# Mutating a minibinder against a Pseudoalteromonas DUF3718 protein

The target was a DUF3718 domain-containing protein from Pseudoalteromonas.

Target sequence: MKYLAVPLLLISLGTQSQESEAEVLDKYVEIQQHSFLAAHLDDKCKFLSSSDRLLLDQAIKALGDEITLHPLNKVKSLGNPFLSATMKERAELYHCDEGVETYVQSKIDIAKIILKHYQ

Starting binder: QVRIPRAELSDEELENFAEFLRENGGMSDEEIERFFAGDEIVFDLSGLEPADEIRFTFYDADGNPVFSGTLRFRPADPDDPRSIPASAVFEYDN

The predicted pose of the binder on its target:
Amino acid sequence: MKYLAVPLLLISLGTQSQESEAEVLDKYVEIQQHSFLAAHLDDKCKFLSSSDRLLLDQAIKALGDEITLHPLNKVKSLGNPFLSATMKERAELYHCDEGVETYVQSKIDIAKIILKHYQ
Amino acid sequence: QVRIPRAELSDEELENFAEFLRENGGMSDEEIERFFAGDEIVFDLSGLEPADEIRFTFYDADGNPVFSGTLRFRPADPDDPRSIPASAVFEYDN
Repeated sequence: MKYLAVPLLLISLGTQSQESEAEVLDKYVEIQQHSFLAAHLDDKCKFLSSSDRLLLDQAIKALGDEITLHPLNKVKSLGNPFLSATMKERAELYHCDEGVETYVQSKIDIAKIILKHYQ
Repeated sequence: QVRIPRAELSDEELENFAEFLRENGGMSDEEIERFFAGDEIVFDLSGLEPADEIRFTFYDADGNPVFSGTLRFRPADPDDPRSIPASAVFEYDN
């Protein structure tokens, strides 16, 4: 019954399964990028309270550990220290204004979600 | 130039990076061994303000460039190129 589809099934399962897992990893890496950028902007501009900065730092570690162990990471990412360094360079492009502060503050709600999920 | 001491990287991070260089940088096992021969991971980052992209170049222990590419950002607001991006995509020179 399943047939001529063996090559197509393998391609389909591998492609769709890895695209789905790859899309999830891309989303985790995107959240990681934002979290690193927010931390570097807070280093520069001091927008966050000590307690909120701690939440952000804890979330960054939890997400980074998850990404480091992800089976597809070896293909999609250069690793946490490289990505953090790139976000540090990007943080230098922004001024410490109200828009950047709003951005940084918004990442604390994301950090709480991360910590709740990986708790 | 950015210099990351190898001692700050876990064995898993180093292994992941070695596999990344093999799969995406086209580096042989010998080239990877030379890359990790030094005590630091060395790379340049450069971008334009307000950059949609950052160029990177990695160097081996002798200072030779061995792998380069682009991290490209998409603005969160497509009508404002300075808006903080929602995502980034990795593109390699090879």

All structures and binding effects described here were predicted by computer, not measured at the bench.

## Helix 1 and the strands

Consider Phe20→Leu/Phe43→Asn. Relative to the starting baseline, predicted affinity fell sharply. Phe20 had lain against target Lys74, Val75, Ser77 and Leu78, and Phe43 against target Phe82 and Ala85. The mutant could not be placed reliably. Polar Asn probably suited that greasy patch poorly, although the two mutations were not separated.

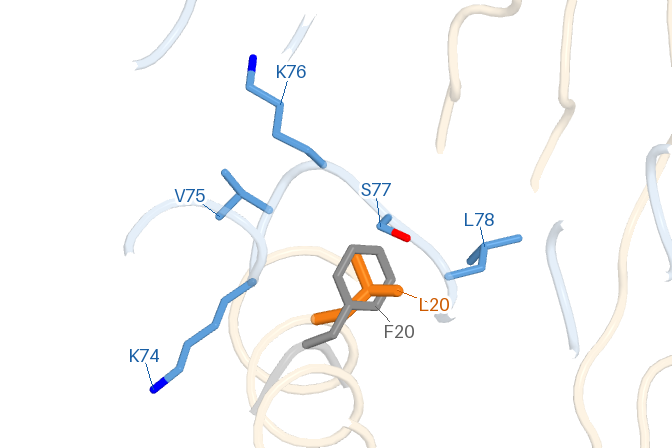
Phe20→Leu beside target Lys74 to Leu78, with the old side chain gray, the new one orange and target residues blue. Each close-up shows one of several predicted models, with close polar atoms joined by dashes; the text goes by what most predictions agree on, which may be fewer bonds.

In the Gly47→Ile/Ile84→Pro/Ala88→Ile mutant, modelled binding was stronger, making it the new baseline. Ile47 reached target Leu93, where glycine had offered nothing. Pro84 exchanged target Tyr94 for Val100 and kept Tyr103. Ile88 shifted its backbone hydrogen bond from target Gln33 to Glu30 and nestled against Gln33, His34 and Met87. The added nonpolar surface plausibly helped.

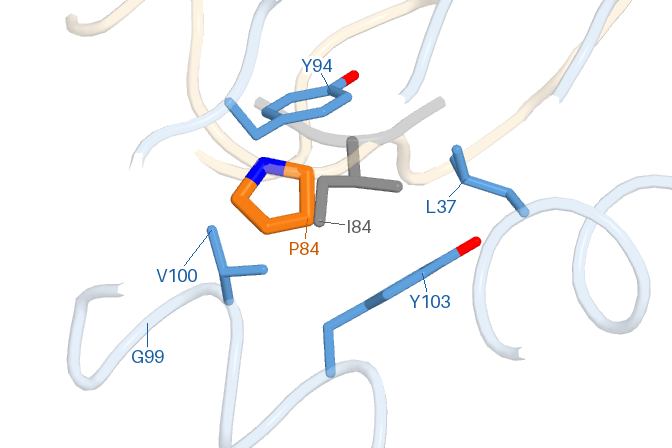
Ile84→Pro near target Tyr94, Val100 and Tyr103.

Val2→Ile/Ile54→Val/Ile88→Ala, set against that baseline, was a much weaker predicted binder. Position 2 still only grazed target Ala85, while Val54 lost target Arg90 and Ala88 kept just a faint touch on target Gln33. Shortening these side chains likely left the interface underfilled.

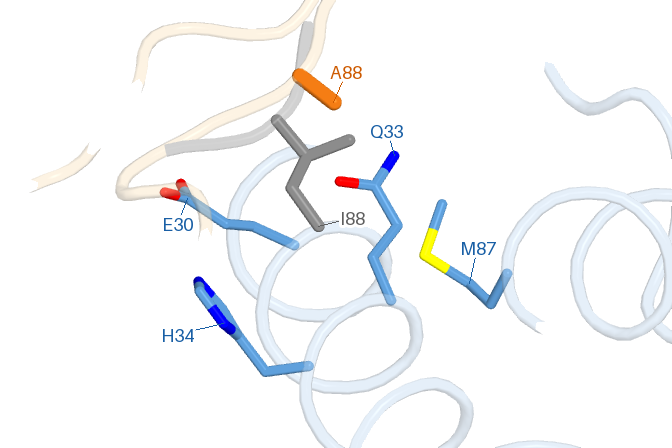
Ile88→Ala with target Glu30, Gln33, His34 and Met87.

Asp52→Tyr/Phe73→Leu/Arg82→Phe was expected to leave binding about the same, and was not kept. Tyr52 made a backbone hydrogen bond to target Arg90, and both new rings met target Leu93, but Leu73 gave up target Met87. Gains and losses may have cancelled.

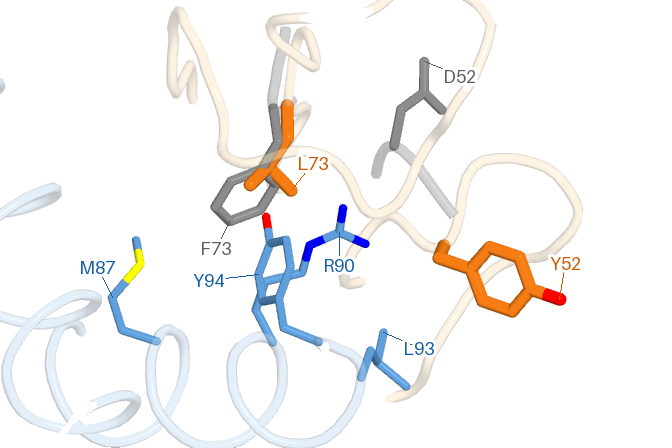
Phe73→Leu and Asp52→Tyr around target Met87, Arg90 and Leu93.

## Polar positions on helix 1 and the sheet

Consider Asn16→Asp/Ala86→Pro. Computed affinity dropped far below the baseline, and no dependable pose emerged. Asn16 had hydrogen-bonded to the backbone of target Thr68, and Asp lacks its side-chain donor. Ala86 had only brushed target Glu30 and His34, but proline could also have distorted binder strand 5.

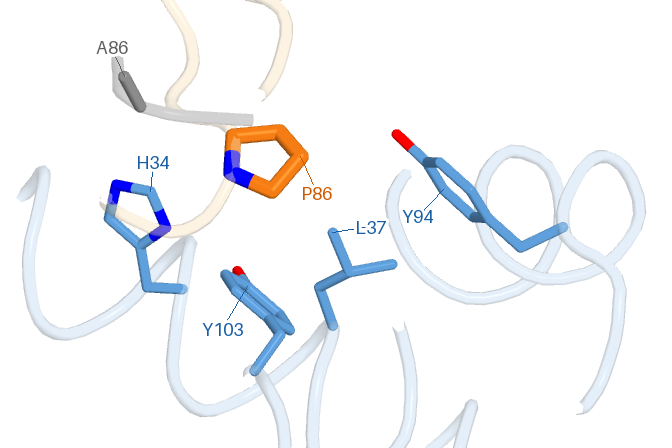
Ala86→Pro, overlaid on the baseline pose, near target His34, Leu37 and Tyr103.

With Glu19→Trp/Leu45→Asn, predicted binding was far weaker, again without a trustworthy pose. Glu19 had rested on target Lys74, and Leu45 on target Thr86 and Glu89. Losing either an acid beside lysine or a nonpolar contact on strand 2 could have been responsible.

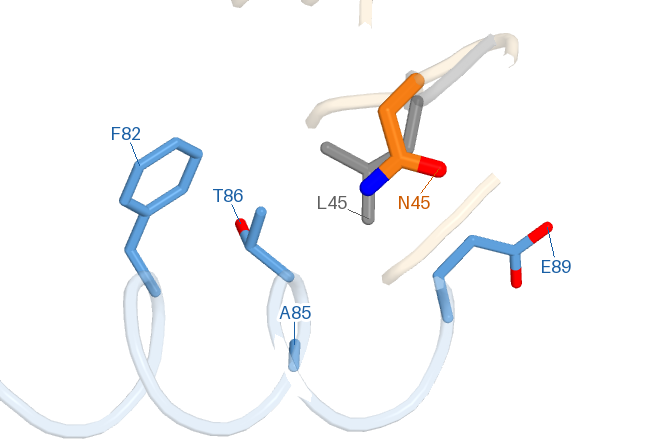
Leu45→Asn, overlaid on the baseline pose, beside target Ala85, Thr86 and Glu89.

The Asn16→Asp/Asn24→Asp mutant was modelled as a much weaker binder than the baseline, and its placement was uncertain. Asn24 had merely skimmed target Val75. Since both mutants carrying Asp16 fared badly, suspicion fell on disrupting the bond to target Thr68, though that mutation was never tested alone.

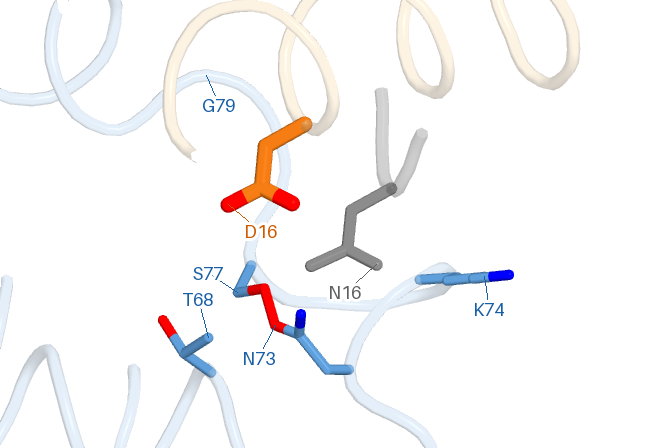
Asn16→Asp near target Thr68, Lys74 and Ser77.

There was reason to expect stronger binding from Asn24→His/Ile54→Gln, which became the baseline. His24 settled against target Val75 and hydrogen-bonded to its backbone. Gln54 kept isoleucine's contacts with target Thr86 and Arg90 while adding a hydrogen bond to the Thr86 backbone. Both side chains apparently combined enough reach to pack with a polar group able to engage the main chain.

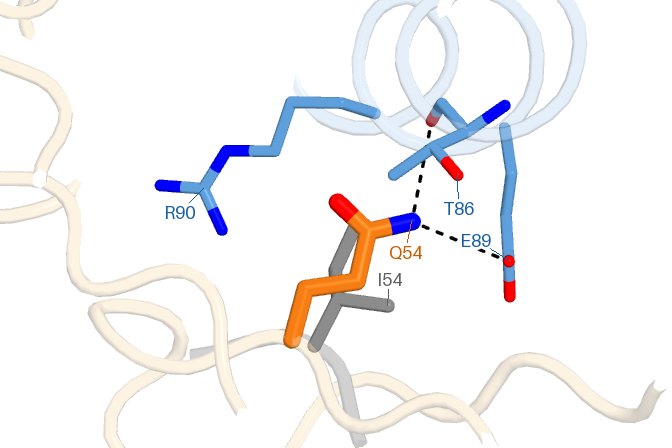
Ile54→Gln with target Thr86, Glu89 and Arg90.

## Around the target's Leu78 loop and Phe82 helix

Take Ile4→Phe/Ile47→Ala. Predicted affinity was lower than the baseline's. Ile4 had covered target Pro81 and Phe82, whereas the larger Phe reached only Pro81. Ala47 lost light contacts with target Glu89, Arg90 and Leu93. A poorer fit at either site could explain the drop.

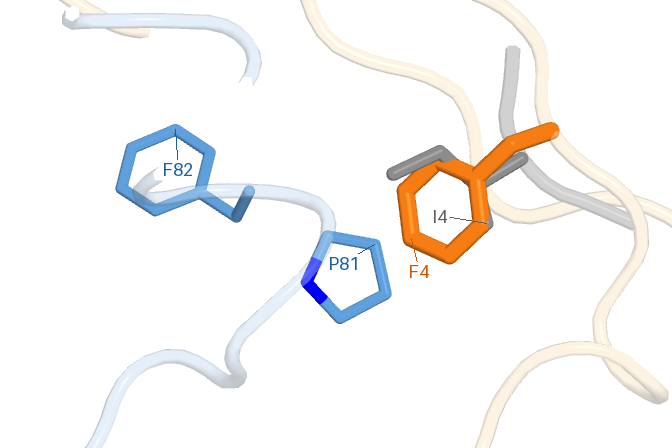
Ile4→Phe beside target Pro81 and Phe82.

In Glu13→Arg/Ser46→Asn/Ser83→Asp, computed binding was weaker. Arg13 gained a hydrogen bond to target Thr68 and contact with Ser77, but binder Asn16 lost its own bond to Thr68. Binder positions 46 and 83 stayed peripheral. The long arginine may have displaced a more useful interaction.

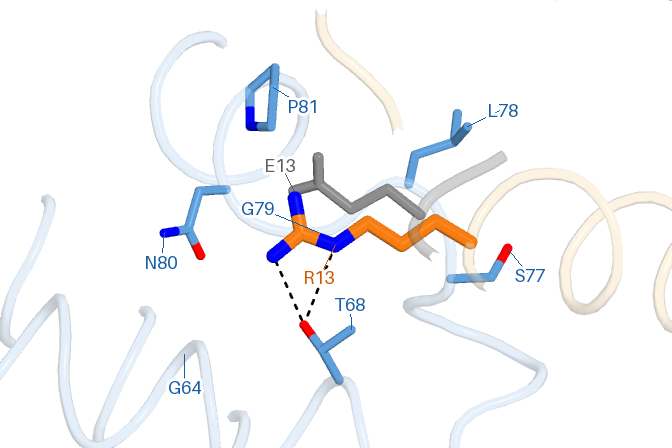
Glu13→Arg near target Thr68, Ser77 and Asn80.

Leu71→Phe/Ser87→Pro was predicted to bind far more weakly than the baseline. Phe71 retained target Thr86 and added Phe82, while binder Leu45 moved from target Thr86 and Glu89 to Phe82 and Ala85. Pro87 hardly reached the target. Crowding by the ring and a proline-distorted strand 5 were both plausible causes.

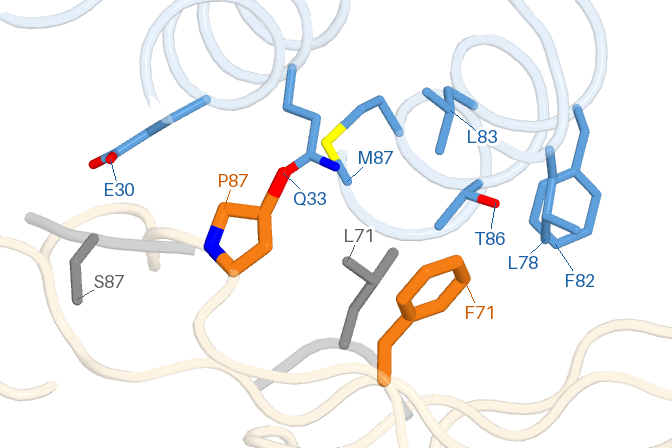
Leu71→Phe and Ser87→Pro with target Glu30, Gln33, Phe82 and Thr86.

Ile47→Asp/Phe58→Leu was expected to weaken binding. Phe58 had spanned target Leu78 and Phe82, but Leu held only Phe82. Asp47 found no lasting partner, and binder Gln54 lost its hydrogen bond to target Thr86. New contacts elsewhere apparently did not compensate.

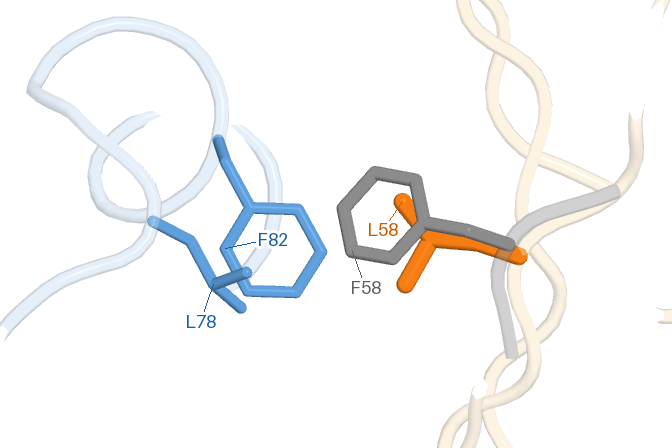
Phe58→Leu beside target Leu78 and Phe82.

Consider Phe20→Leu/Phe43→Met. Predicted affinity rose, and this became the baseline. Leu20 kept target Val75 and Leu78 but lost Ser77 and a backbone hydrogen bond with Lys74. Met43 stayed on target Phe82, now joined by binder Leu9. These contacts did not clearly explain the gain. However, Leu20 had also been in the first mutant, which suggested that Asn43 caused that collapse and that the position needed a nonpolar side chain.

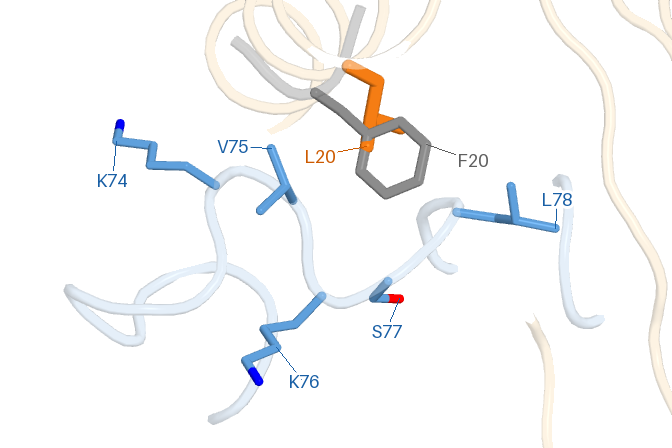
Phe20→Leu alongside target Lys74, Val75, Ser77 and Leu78.

## Near target Arg90, His34 and Tyr103

In the Ile4→Val/Phe73→Arg mutant, modelled binding was weaker than in the baseline. Val4 preserved the contacts with target Pro81 and Phe82. Arg73 lost target Met87 and put a positive charge next to target Arg90, making repulsion a likely contributor.

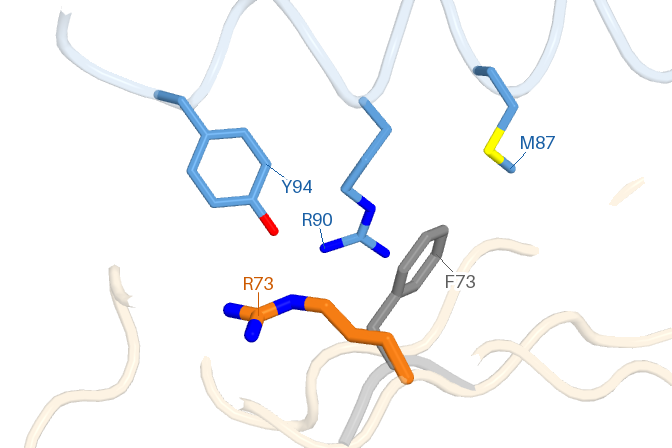
Phe73→Arg near target Met87, Arg90 and Tyr94.

Phe56→Leu/Pro84→Ser/Ser87→His was a much weaker binder in the predictions. Pro84 had sat against target Gly99, Val100 and Tyr103, and Ser held none of them. Leu56 left target Leu78 for Thr86. His87 hydrogen-bonded to target Glu30, seemingly too little to offset the lost nonpolar packing.

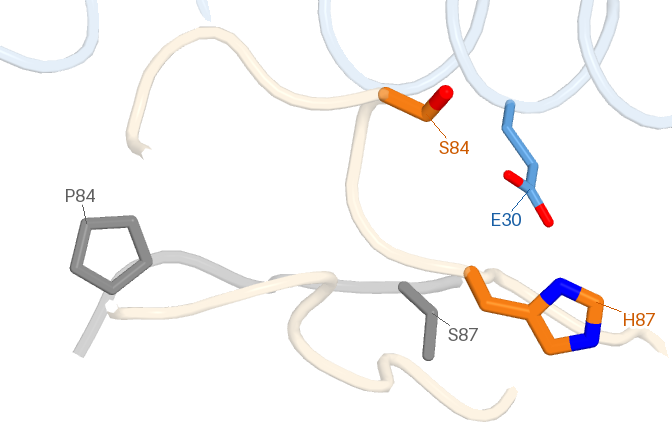
Pro84→Ser and Ser87→His with target Glu30, the baseline binder overlaid on the mutant's pose.

There was reason to expect far weaker binding from Glu19→Trp/Ile41→Lys/Pro85→Phe. Trp19 added contact with target Val75, and Lys41 brought a charge to nonpolar target Phe82. Phe85 gained a backbone hydrogen bond to target His34 but lost Tyr94 and Tyr103. Either of the latter mutations could have hurt, and Trp19, present in an earlier poor mutant, could not be cleared.

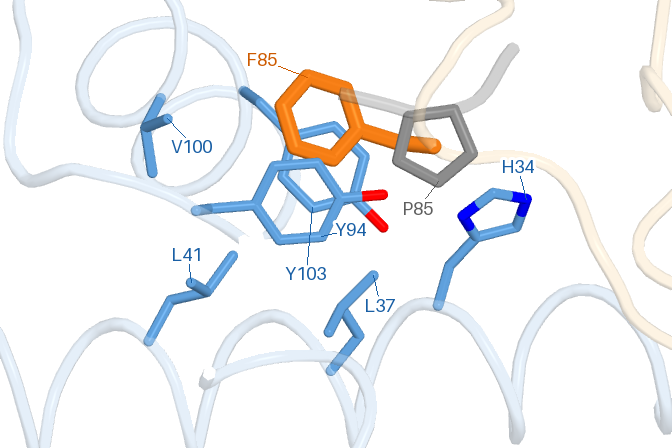
Pro85→Phe among target His34, Leu37, Tyr94 and Tyr103.

Take Ala51→Leu/Ala86→Gln/Phe90→Leu. Computed affinity increased, and the mutant became the baseline. Leu51 kept the backbone hydrogen bond to target Arg90 and added packing with Leu93. Gln86 remained marginal, and Leu90 sat more loosely on target Lys76 and Ser77 than Phe had. Leu51 was a plausible contributor, as was renewed contact between binder His24 and target Val75.

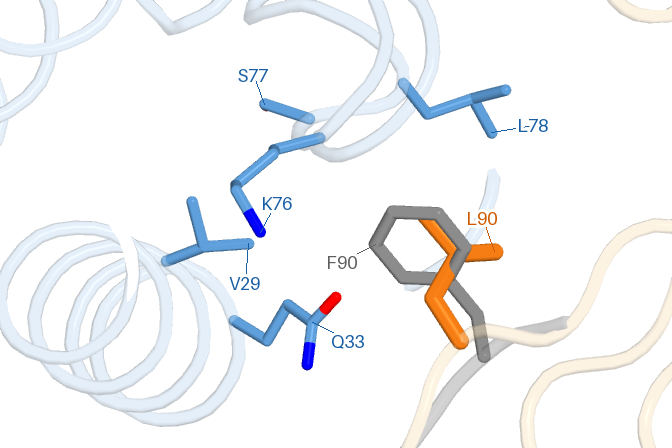
Phe90→Leu near target Gln33, Lys76, Ser77 and Leu78.

With Glu13→Gln/Leu45→Lys/Ser87→Lys, predicted binding was much weaker. Lys45 and Lys87 formed salt bridges with target Glu89 and Glu30, respectively, while Gln13 stayed peripheral. Meanwhile, binder Asn16 lost its hydrogen bond to target Thr68, and binder Leu51 lost target Leu93. The salt bridges may not have repaid those losses or the cost of stripping water from lysine.

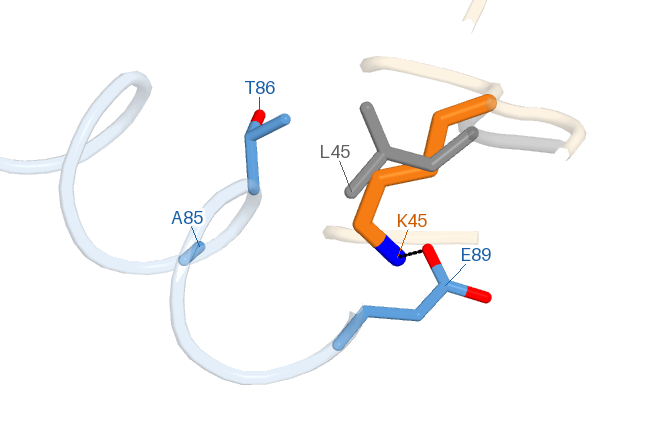
Leu45→Lys beside target Ala85, Thr86 and Glu89.

## The whole interface

The best design was the baseline established by Ala51→Leu/Ala86→Gln/Phe90→Leu. It also carried Gly47→Ile/Ile84→Pro/Ala88→Ile, Asn24→His/Ile54→Gln and Phe20→Leu/Phe43→Met. Its interface was confidently modelled, and its predicted binding was far better than at the start.

Final sequence: QVRIPRAELSDEELENFAELLREHGGMSDEEIERFFAGDEIVMDLSILEPLDEQRFTFYDADGNPVFSGTLRFRPADPDDPRSPPQSIVLEYDN

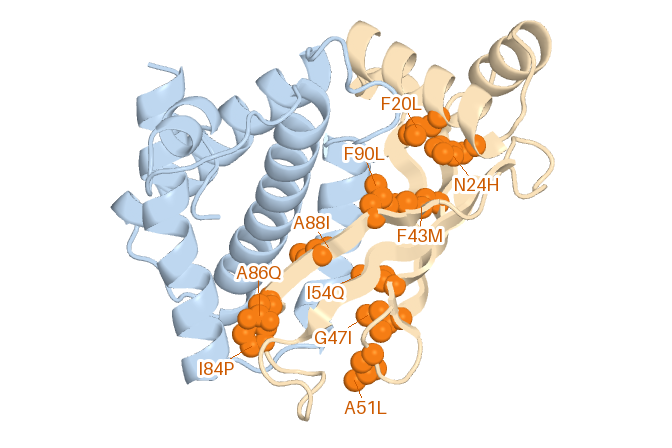
The final complex, with the target pale blue, the binder pale orange and side chains that differ from the start as orange spheres.

Because mutations came in groups, the lessons for single positions are inferences. The predictions favored nonpolar cover for target Leu78, Pro81 and Phe82, supplied by binder Ile4, Ile41, Met43, Phe56 and Phe58. Along target Thr86 to Leu93, they favored binder Leu45, Ile47, Leu51 and an uncharged, nonpolar residue at 73. Binder Pro84 and Pro85 fitted the patch around target Tyr103, and binder Ile88 filled the space by target His34 and Met87. Polar residues looked most useful where they reached the target backbone, as binder Asn16 did at Thr68 and Gln54 at Thr86.

The predictions argued against Asp at binder position 16, polar or charged replacements at 41, 43 and 45, a positive charge at 73, proline at 86 or 87, and trimming Ile47 or Ile88 to alanine. They generally favored preserving existing packing and backbone hydrogen bonds over trading them for new charged contacts.